Antibody mutations at the surface of a bacterial clan AA aspartic protease

The starting design was an antibody Fv with no reliably predicted position on its target, a bacterial clan AA aspartic protease. All structures and changes in binding described here were computed, not measured.

Target sequence: MGLVTAKIQLKNPRESSLRPVEVEALADSGAVHLCIPKHVQLQLDLDEIDRKEVTLADGSKKKVPYVGPIEVRFKNRVGFTGALVMGDQTLLGAIPMEDMDLVITPRDRKPDINPESPNIATSIVK

Starting design: VH: EVQLVQSGAEVKKPGESLKISCKGSGYISRTMLIGWVRQMPGKGLEWMGIILVYFSLTRYSPSFQGQVTISADKSITTAYLQWSSLKASDTAMYYCARFDMRKKKVYWGQGTLVTVSS VL: DIVMTQTPLSSPVTLGQPASISCRSSQSLDELLQDTFLSWLQQRPGQPPRLLIYDISNRASGVPDRFSGSGAGTDFTLKISRVEAEDVGVYYCMQLSVDSVTFGGGTKVEIK

This is the structural model for those sequences.
């Protein structure tokens, strides 16, 4: 399986004077949250609003900072979410993808705007 | 179905404080956006401000900045509109609305009539 | 801020005849960098507003097909092909973006 990336903008909506940060995010539908490295948190001056438990690859559990709010922009879509501060690469998990109504198309293996609702979000009941 | 239920009508005197509420149904998403709208008697709709409920992130219309406080309690899916000192000119119908940026739709509460008179 | 200018202010219409309401934005909604949509609201006498048309041309659930929306850029139109008695009320255009909401001044539709 190849890596799927998307160019996104991250902004601290509480600090209008801070410039958005553009990052190449790894789209990972197996992840739940947006994840950002520490340096992105510092660059955007993001406050810790909670701590969340994550399970690491070795099965151990760790609490990591959850920071936000973060304004996330991809193409013509905007979403608001928090992020886990962990790792050295930005991960675009299921929550931010769902909030912006994004899908990973099987043929292209890229995140994109839901073609069923390019200008109108449509809820799919599960 | 999205439903918004507002608190009941209020009759107040100038100088009194007031906090009215707007309770949403269902779960709180991180994108739940609630706005407050004023309609003075016989007049049109005026946007007062919006709040992103999950984060308590507010933005006010310039005309209402400093005049009211918008807040939320995400644990009970409720947004609030609050005055510290009411004036007779605050007499109006107040609507809350949920703005769904994903579906590009708006859902309206039933309204709360606030009457401020001596 | 975007200003939404609505015309006419009042539209007295004979039953069964068409009505047309115009909404003009002070900036092109196509040229804004952030996600911005135009909607039409109906407010019947004594009732809260209700969504009529969203994203320029899509009818909300339960809205009859005699209502249609169109437009682009700065110019948007709501049409009622055959006005019925239940259509009496005030109609507003509304612009929505991530950080602001703007309403037109309203158009009162009434039966003459």
């Amino acid at each position: 399986m190849g890596l799927v990336t998307a160019k996104i903008q991250l902004k601290n909506p509480r600090e209008s004077s801070l410039r958005p940060v553009e990052v190449e995010a790894l789209a990972d539908s197996g992840a739940v949250h947006l994840c950002i490295p520490k340096h992105v948190q510092l660059q955007l001056d993001l406050d810790e609003i909670d701590r969340k438990e994550v399970t690491l690859a070795d099965g151990s559990k760790k609490k990591v900072p959850y920071v936000g709010p973060i304004e996330v922009r991809f193409k013509n879509r905007v979403g608001f979410t928090g992020a886990l501060v962990m790792g050295d690469q930005t991960l675009l998990g299921a929550i931010p993808m769902e909030d912006m109504d994004l899908v990973i198309t099987p043929r292209d293996r890229k995140p994109d705007i839901n073609p069923e609702s390019p200008n109108i979000a449509t809820s799919i009941v599960k | 179905e999205v439903q918004l239920v507002q608190s009941g009508a209020e009759v107040k005197k100038p100088g009194e404080s007031l906090k009215i509420s707007c309770k949403g149904s269902g779960y709180i998403s991180r994108t739940m956006l609630i706005g407050w709208v004023r309609q003075m008697p016989g007049k049109g709709l005026e946007w007062m401000g919006i709040i992103l409920v999950y984060f308590s992130l507010t933005r006010y219309s310039p005309s209402f900045q400093g005049q009211v406080t918008i807040s939320a309690d995400k644990s009970i899916t409720t947004a609030y509109l609050q005055w510290s000192s009411l004036k007779a000119s605050d007499t109006a119908m107040y609507y809350c609305a949920r703005f769904d940026m994903r579906k590009k739709k708006v859902y309206w509460g039933q309204g709360t009539l606030v009457t401020v008179s001596s | 801020d975007i200003v939404m200018t609505q015309t006419p202010l009042s539209s007295p219409v004979t039953l069964g005849q068409p009505a047309s309401i115009s909404c003009r934005s002070s900036q092109s909604l196509d040229e804004l960098l952030q996600d911005t949509f135009l909607s039409w609201l109906q407010q019947r006498p004594g009732q809260p507003p209700r969504l009529l048309i969203y994203d320029i041309s899509n009818r909300a659930s339960g809205v009859p097909d005699r209502f249609s929306g169109s437009g682009a850029g700065t110019d948007f139109t709501l049409k009622i092909s055959r006005v019925e008695a239940e259509d009496v009320g005030v109609y507003y255009c509304m612009q929505l973006s991530v950080d602001s909401v703007t309403f037109g001044g309203g158009t009162k539709v009434e039966i003459k």

H: and L: mark the antibody's heavy and light chains, and residues without a prefix belong to the target. Numbering runs sequentially along each chain.

Trial 1. H:F55->Q in CDR-H2 and H:R102->Q in CDR-H3 were together predicted to destabilize the complex. Neutral amides replaced an aromatic ring and a positive charge. Neither design had a dependable pose to explain the loss, and the start remained the parent sequence, the best design so far.

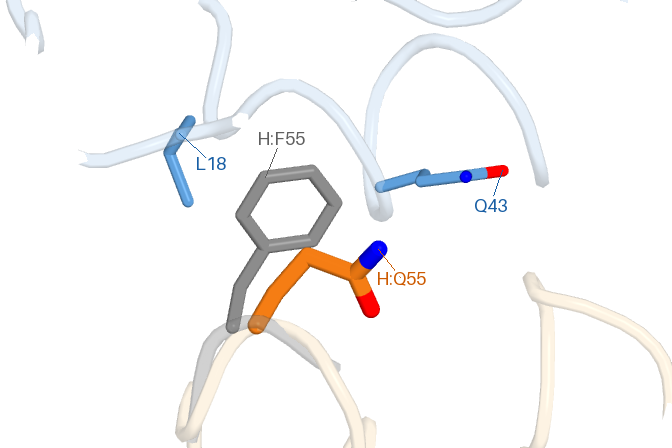
H:F55->Q near target L18 and Q43, with the old binder laid onto the new pose, the old side chain gray, the new one orange and target residues blue. Dashes in these pictures mark polar contacts in a single prediction; some don't hold up in repeat predictions, and the text doesn't count them.

Trial 2. With H:L52->K in CDR-H2, computed binding went down. Lysine brought charge to a hydrophobic position, which is costly if the site must be buried, but the uncertain pose left that explanation untested.

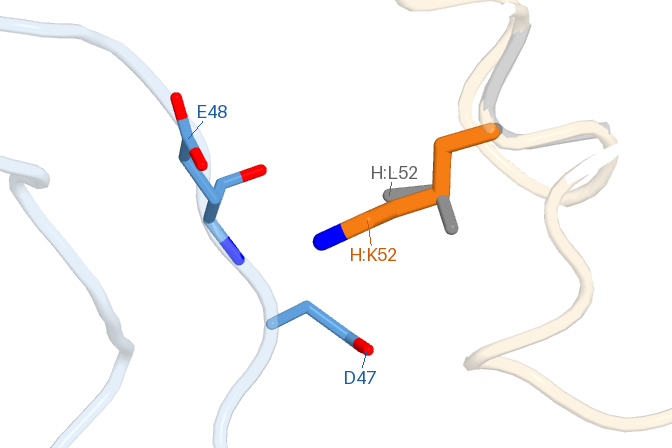
H:L52->K near target D47 and E48, with the old binder laid onto the new pose.

Trial 3. Pairing H:L52->I with H:F55->L was predicted to be harmful. Both CDR-H2 positions stayed hydrophobic, so shape or size may have mattered, although there were no trustworthy contacts to show where.

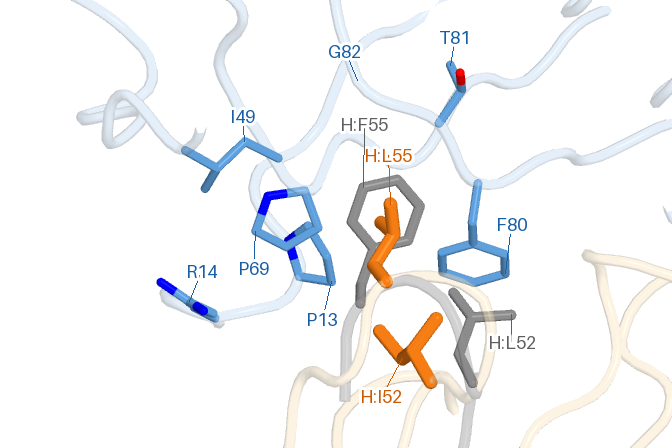
H:L52->I and H:F55->L among target residues including P13, I49, P69 and F80.

Trial 4. H:R30->F in CDR-H1 lowered computed binding. A rigid ring replaced a flexible, charged side chain, and the antibody still lacked a clear placement from which to read a cause.

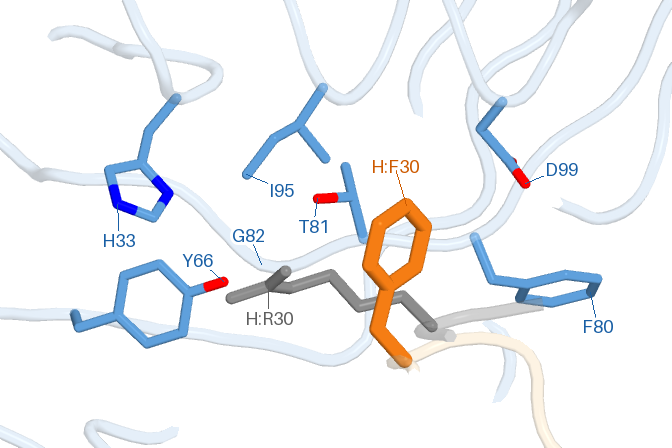
H:R30->F near target Y66, F80, T81 and I95.

Trial 5. H:K103->L and H:K104->A in CDR-H3 were predicted to destabilize the complex. Neighboring positive charges gave way to nonpolar groups, but the pose stayed unresolved and neither mutation could be singled out.

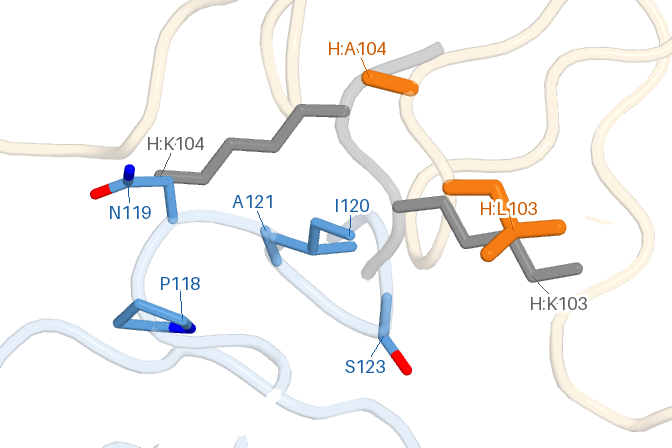
H:K103->L and H:K104->A beside target N119, I120 and A121.

Trial 6. At the same positions, H:K103->V and H:K104->F sent computed binding down. A branched side chain and a ring also failed to give a reliable pose. Both pairs removed the lysines, hinting that at least one was useful in this background.

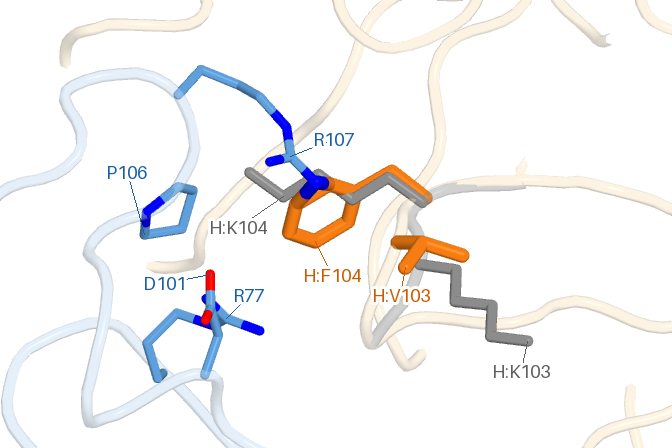
H:K103->V and H:K104->F near target R77, D101 and R107, with the old binder laid onto the new pose.

Trial 7. H:T31->S in CDR-H1 was predicted to stabilize the complex greatly. The antibody now had a well-defined pose, in which H:S31 hydrogen-bonded to the backbone of F80 in a target strand. Serine keeps threonine's hydroxyl without its methyl group, which plausibly allowed a closer approach to the strand. This variant became the parent sequence.

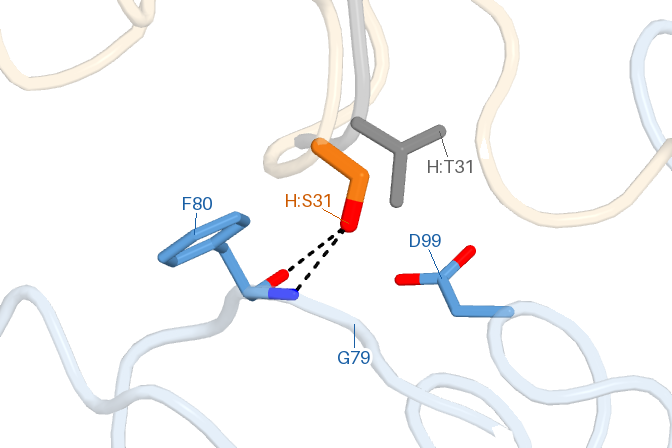
H:T31->S beside target G79, F80 and D99.

Trial 8. Computed binding went up with H:R102->N in CDR-H3. Arginine had formed a salt bridge with target D101, whereas asparagine rested against R77 and hydrogen-bonded to the backbone of V78. Elsewhere, H:R30 gained contact with I95 and H:F55 lost contact with G68. A short amide reaching the strand backbone apparently suited this site better than a long, charged side chain. The mutation was carried forward.

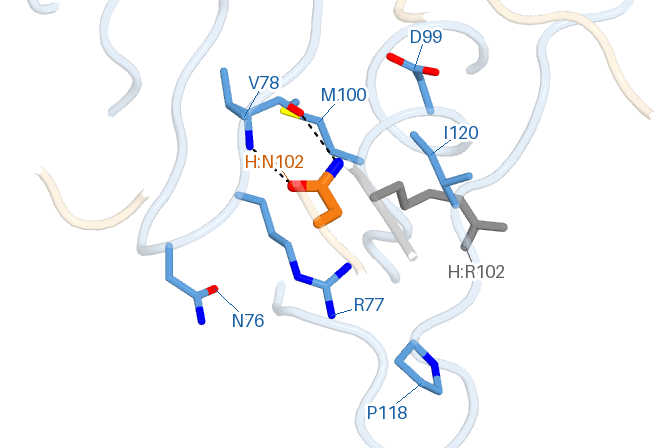
H:R102->N among target residues including N76, R77, V78 and I120.

Trial 9. H:R59->E in CDR-H2 was predicted to be harmful. Arginine had hydrogen-bonded to the backbone of P13 in a target loop, while glutamate made no lasting contact. Glutamate cannot donate a hydrogen bond to a backbone carbonyl, a likely reason for the loss. H:R59 was retained.

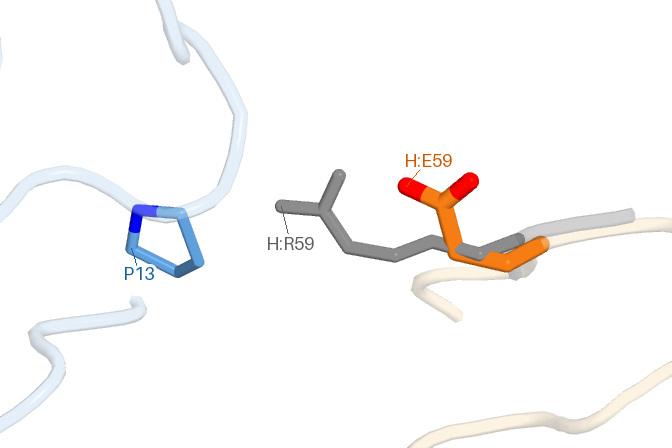
H:R59->E beside target P13.

Trial 10. H:D100->E in CDR-H3 left computed binding about the same. Neither acid engaged the target consistently, so the extra methylene presumably had little to affect. The parent sequence stood.

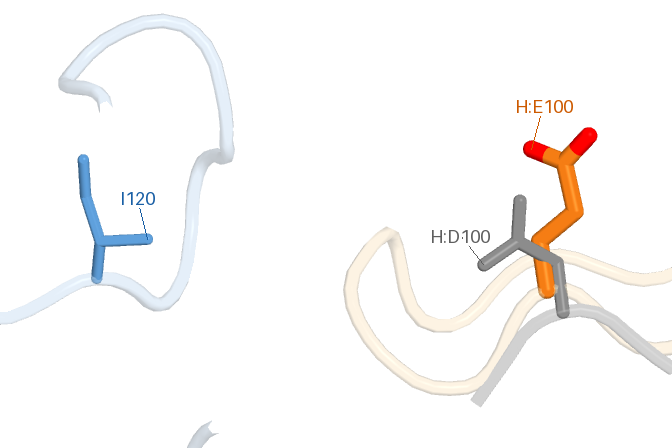
H:D100->E near target I120.

Trial 11. H:R30->P combined with H:D100->L was predicted to be harmless, though no improvement. Proline kept arginine's packing against T81 but lost its hydrogen bond to Y66 and its contact with I95, and H:L100 stayed off the target. The pose shifted, bringing H:Y54 against I49 and Y66, and H:F55 against G68. Hydrogen bonds from H:S29 to D99 and from H:S31 to F80 disappeared, as did the packing of H:N102 against R77. Gains and losses may have balanced, and the pair was not kept.

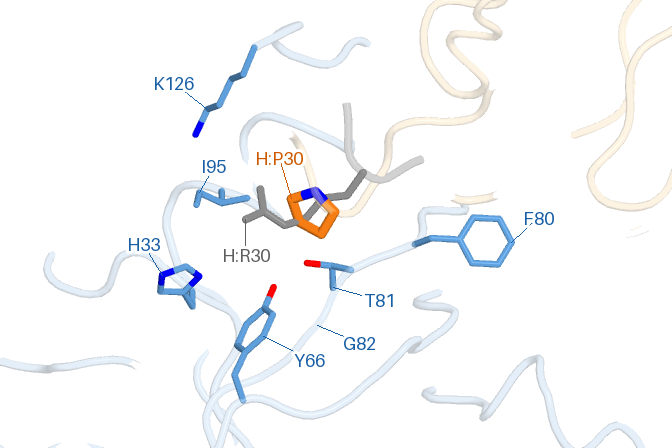
H:R30->P near target Y66, T81 and I95.

Trial 12. With H:I28->V in CDR-H1 and H:L52->S in CDR-H2, computed binding fell sharply. The variant could no longer be placed reliably and was dropped. In the parent sequence, H:L52 lay against F80 while H:I28 had no persistent target contact. Losing hydrophobic cover for the F80 ring was therefore the likelier cause, although the mutations were not tested apart.

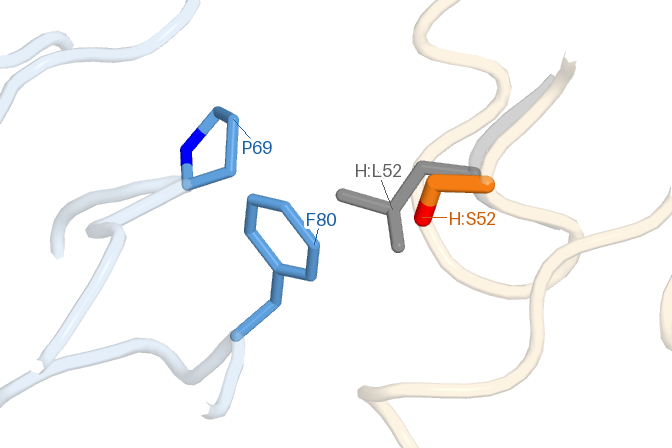
H:L52->S near target P69 and F80.

Trial 13. H:S29->K in CDR-H1 and H:K103->E in CDR-H3 were together predicted to be neutral. The hydrogen bond from H:S29 to D99 became a glancing lysine contact, and the faint contact of H:K103 with N119 vanished. Neither interaction seemed essential, unless the two changes offset each other. The parent sequence was unchanged.

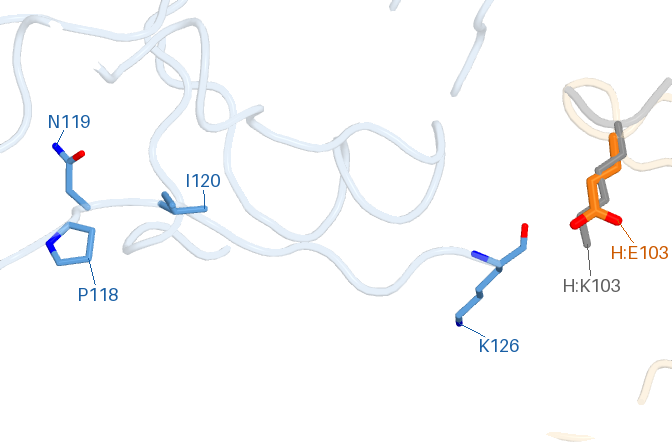
H:K103->E near target P118, N119, I120 and K126.

Trial 14. Computed binding held roughly level after H:R30->N. Asparagine lost the hydrogen bond to Y66 and only grazed F80, T81 and I95. Meanwhile H:K103 settled against A121 and the framework residue L:Y54 against I120, which may have compensated. The mutation was not adopted.

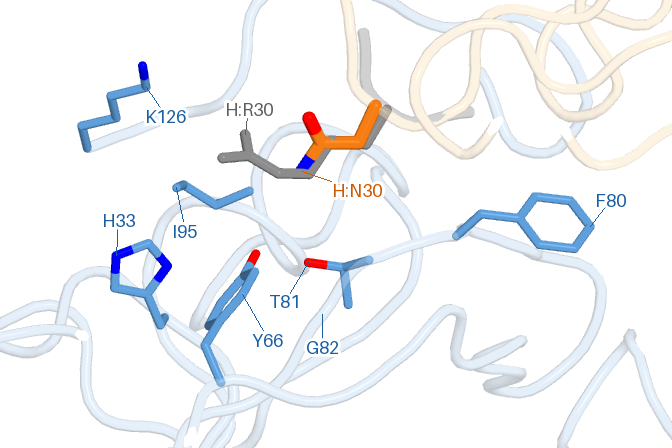
H:R30->N near target Y66, F80, T81 and I95.

Trial 15. L:L33->D in CDR-L1 was predicted neither to stabilize nor to destabilize the complex. Neither side chain held a target contact. Nearby L:D35 gained packing against R73 without evident net benefit, so the parent sequence stayed.

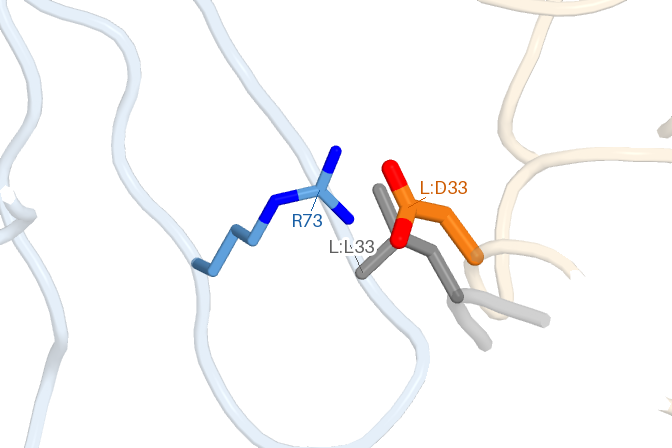
L:L33->D near target R73.

Trial 16. L:L33->F was predicted to be harmless but brought no gain, and it was set aside. Like leucine and aspartate, phenylalanine found no steady partner on the target. Tolerance of such different chemistry suggested a position outside the working interface.

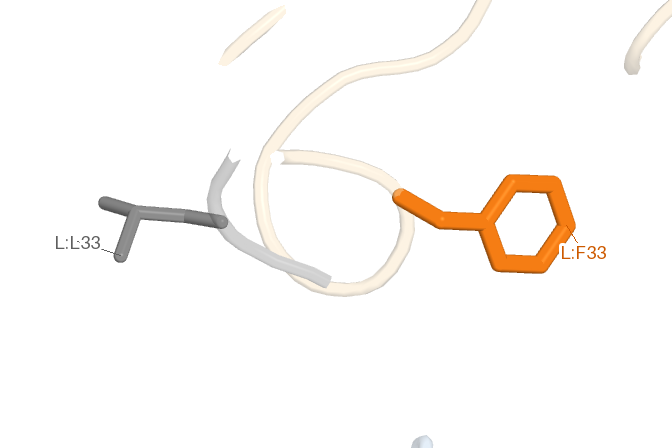
L:L33->F, with the old binder laid onto the new pose and no target residue close enough to draw.

Trial 17. H:R30->S in CDR-H1 and L:V98->L in CDR-L3 were together predicted to be helpful. Serine exchanged arginine's contacts with Y66, T81 and I95 for a hydrogen bond to the F80 backbone. L:V98 had touched both V78 and F80, whereas leucine packed against F80 alone. In addition, H:F55 met F80 and H:K103 met A121. A closer fit around F80 may explain the gain, but the credit belonged to the pair, and both were kept.

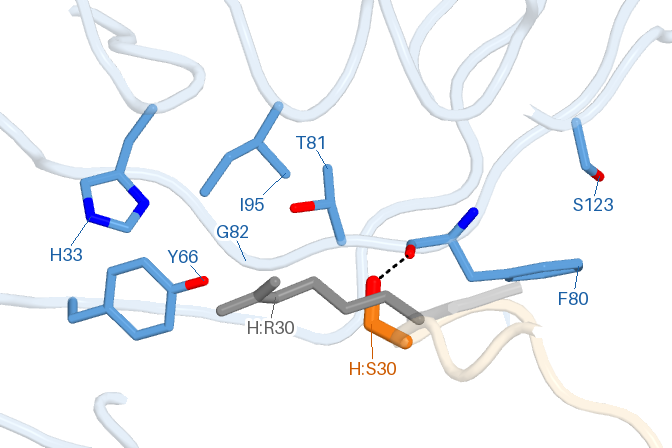
H:R30->S near target Y66, F80, T81 and I95.

The best design overall carried H:R30->S, H:T31->S, H:R102->N and L:V98->L. Its computed binding was far better than that of the start, and its interface was predicted with confidence.

Final design: VH: EVQLVQSGAEVKKPGESLKISCKGSGYISSSMLIGWVRQMPGKGLEWMGIILVYFSLTRYSPSFQGQVTISADKSITTAYLQWSSLKASDTAMYYCARFDMNKKKVYWGQGTLVTVSS VL: DIVMTQTPLSSPVTLGQPASISCRSSQSLDELLQDTFLSWLQQRPGQPPRLLIYDISNRASGVPDRFSGSGAGTDFTLKISRVEAEDVGVYYCMQLSLDSVTFGGGTKVEIK

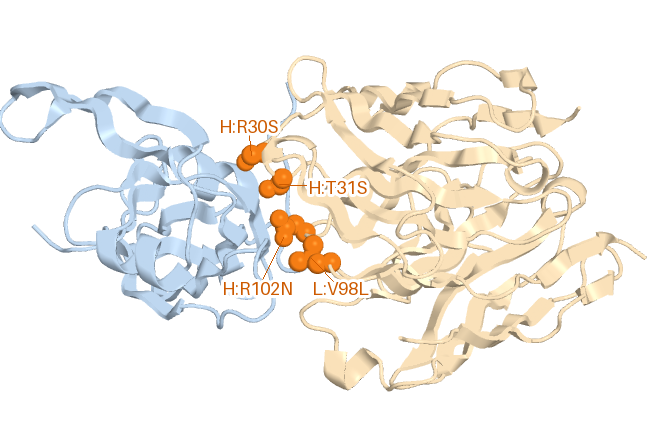
The whole final complex, with the target pale blue, the binder pale orange and side chains that differ from the start as orange spheres.

For this target, the predictions favored short polar side chains along the strand from R77 to T81. In the final model, H:S30 and H:S31 hydrogen-bonded to the F80 backbone, and H:S29 and H:S31 to D99 in a nearby helix. H:N102 bonded to the V78 backbone and paired its own backbone with that of A121. The evidence was clearest for H:S31 and H:N102, each introduced alone.

The predictions also favored hydrophobic packing around F80, supplied by H:L52, H:F55 and L:L98, and a hydrogen-bond donor such as H:R59 for the P13 backbone. At the margins, H:K103 and L:Y54 lay against the I120 loop and L:D35 formed a salt bridge with R73, though the separate worth of these contacts was not established.

The choices to avoid, on these predictions, were threonine in place of H:S31, an acid in place of H:R59 and, less certainly, polar replacements for H:L52 or phenylalanine in place of H:S30. Mutating H:D100 or L:L33, which did not engage the target, offered no predicted gain.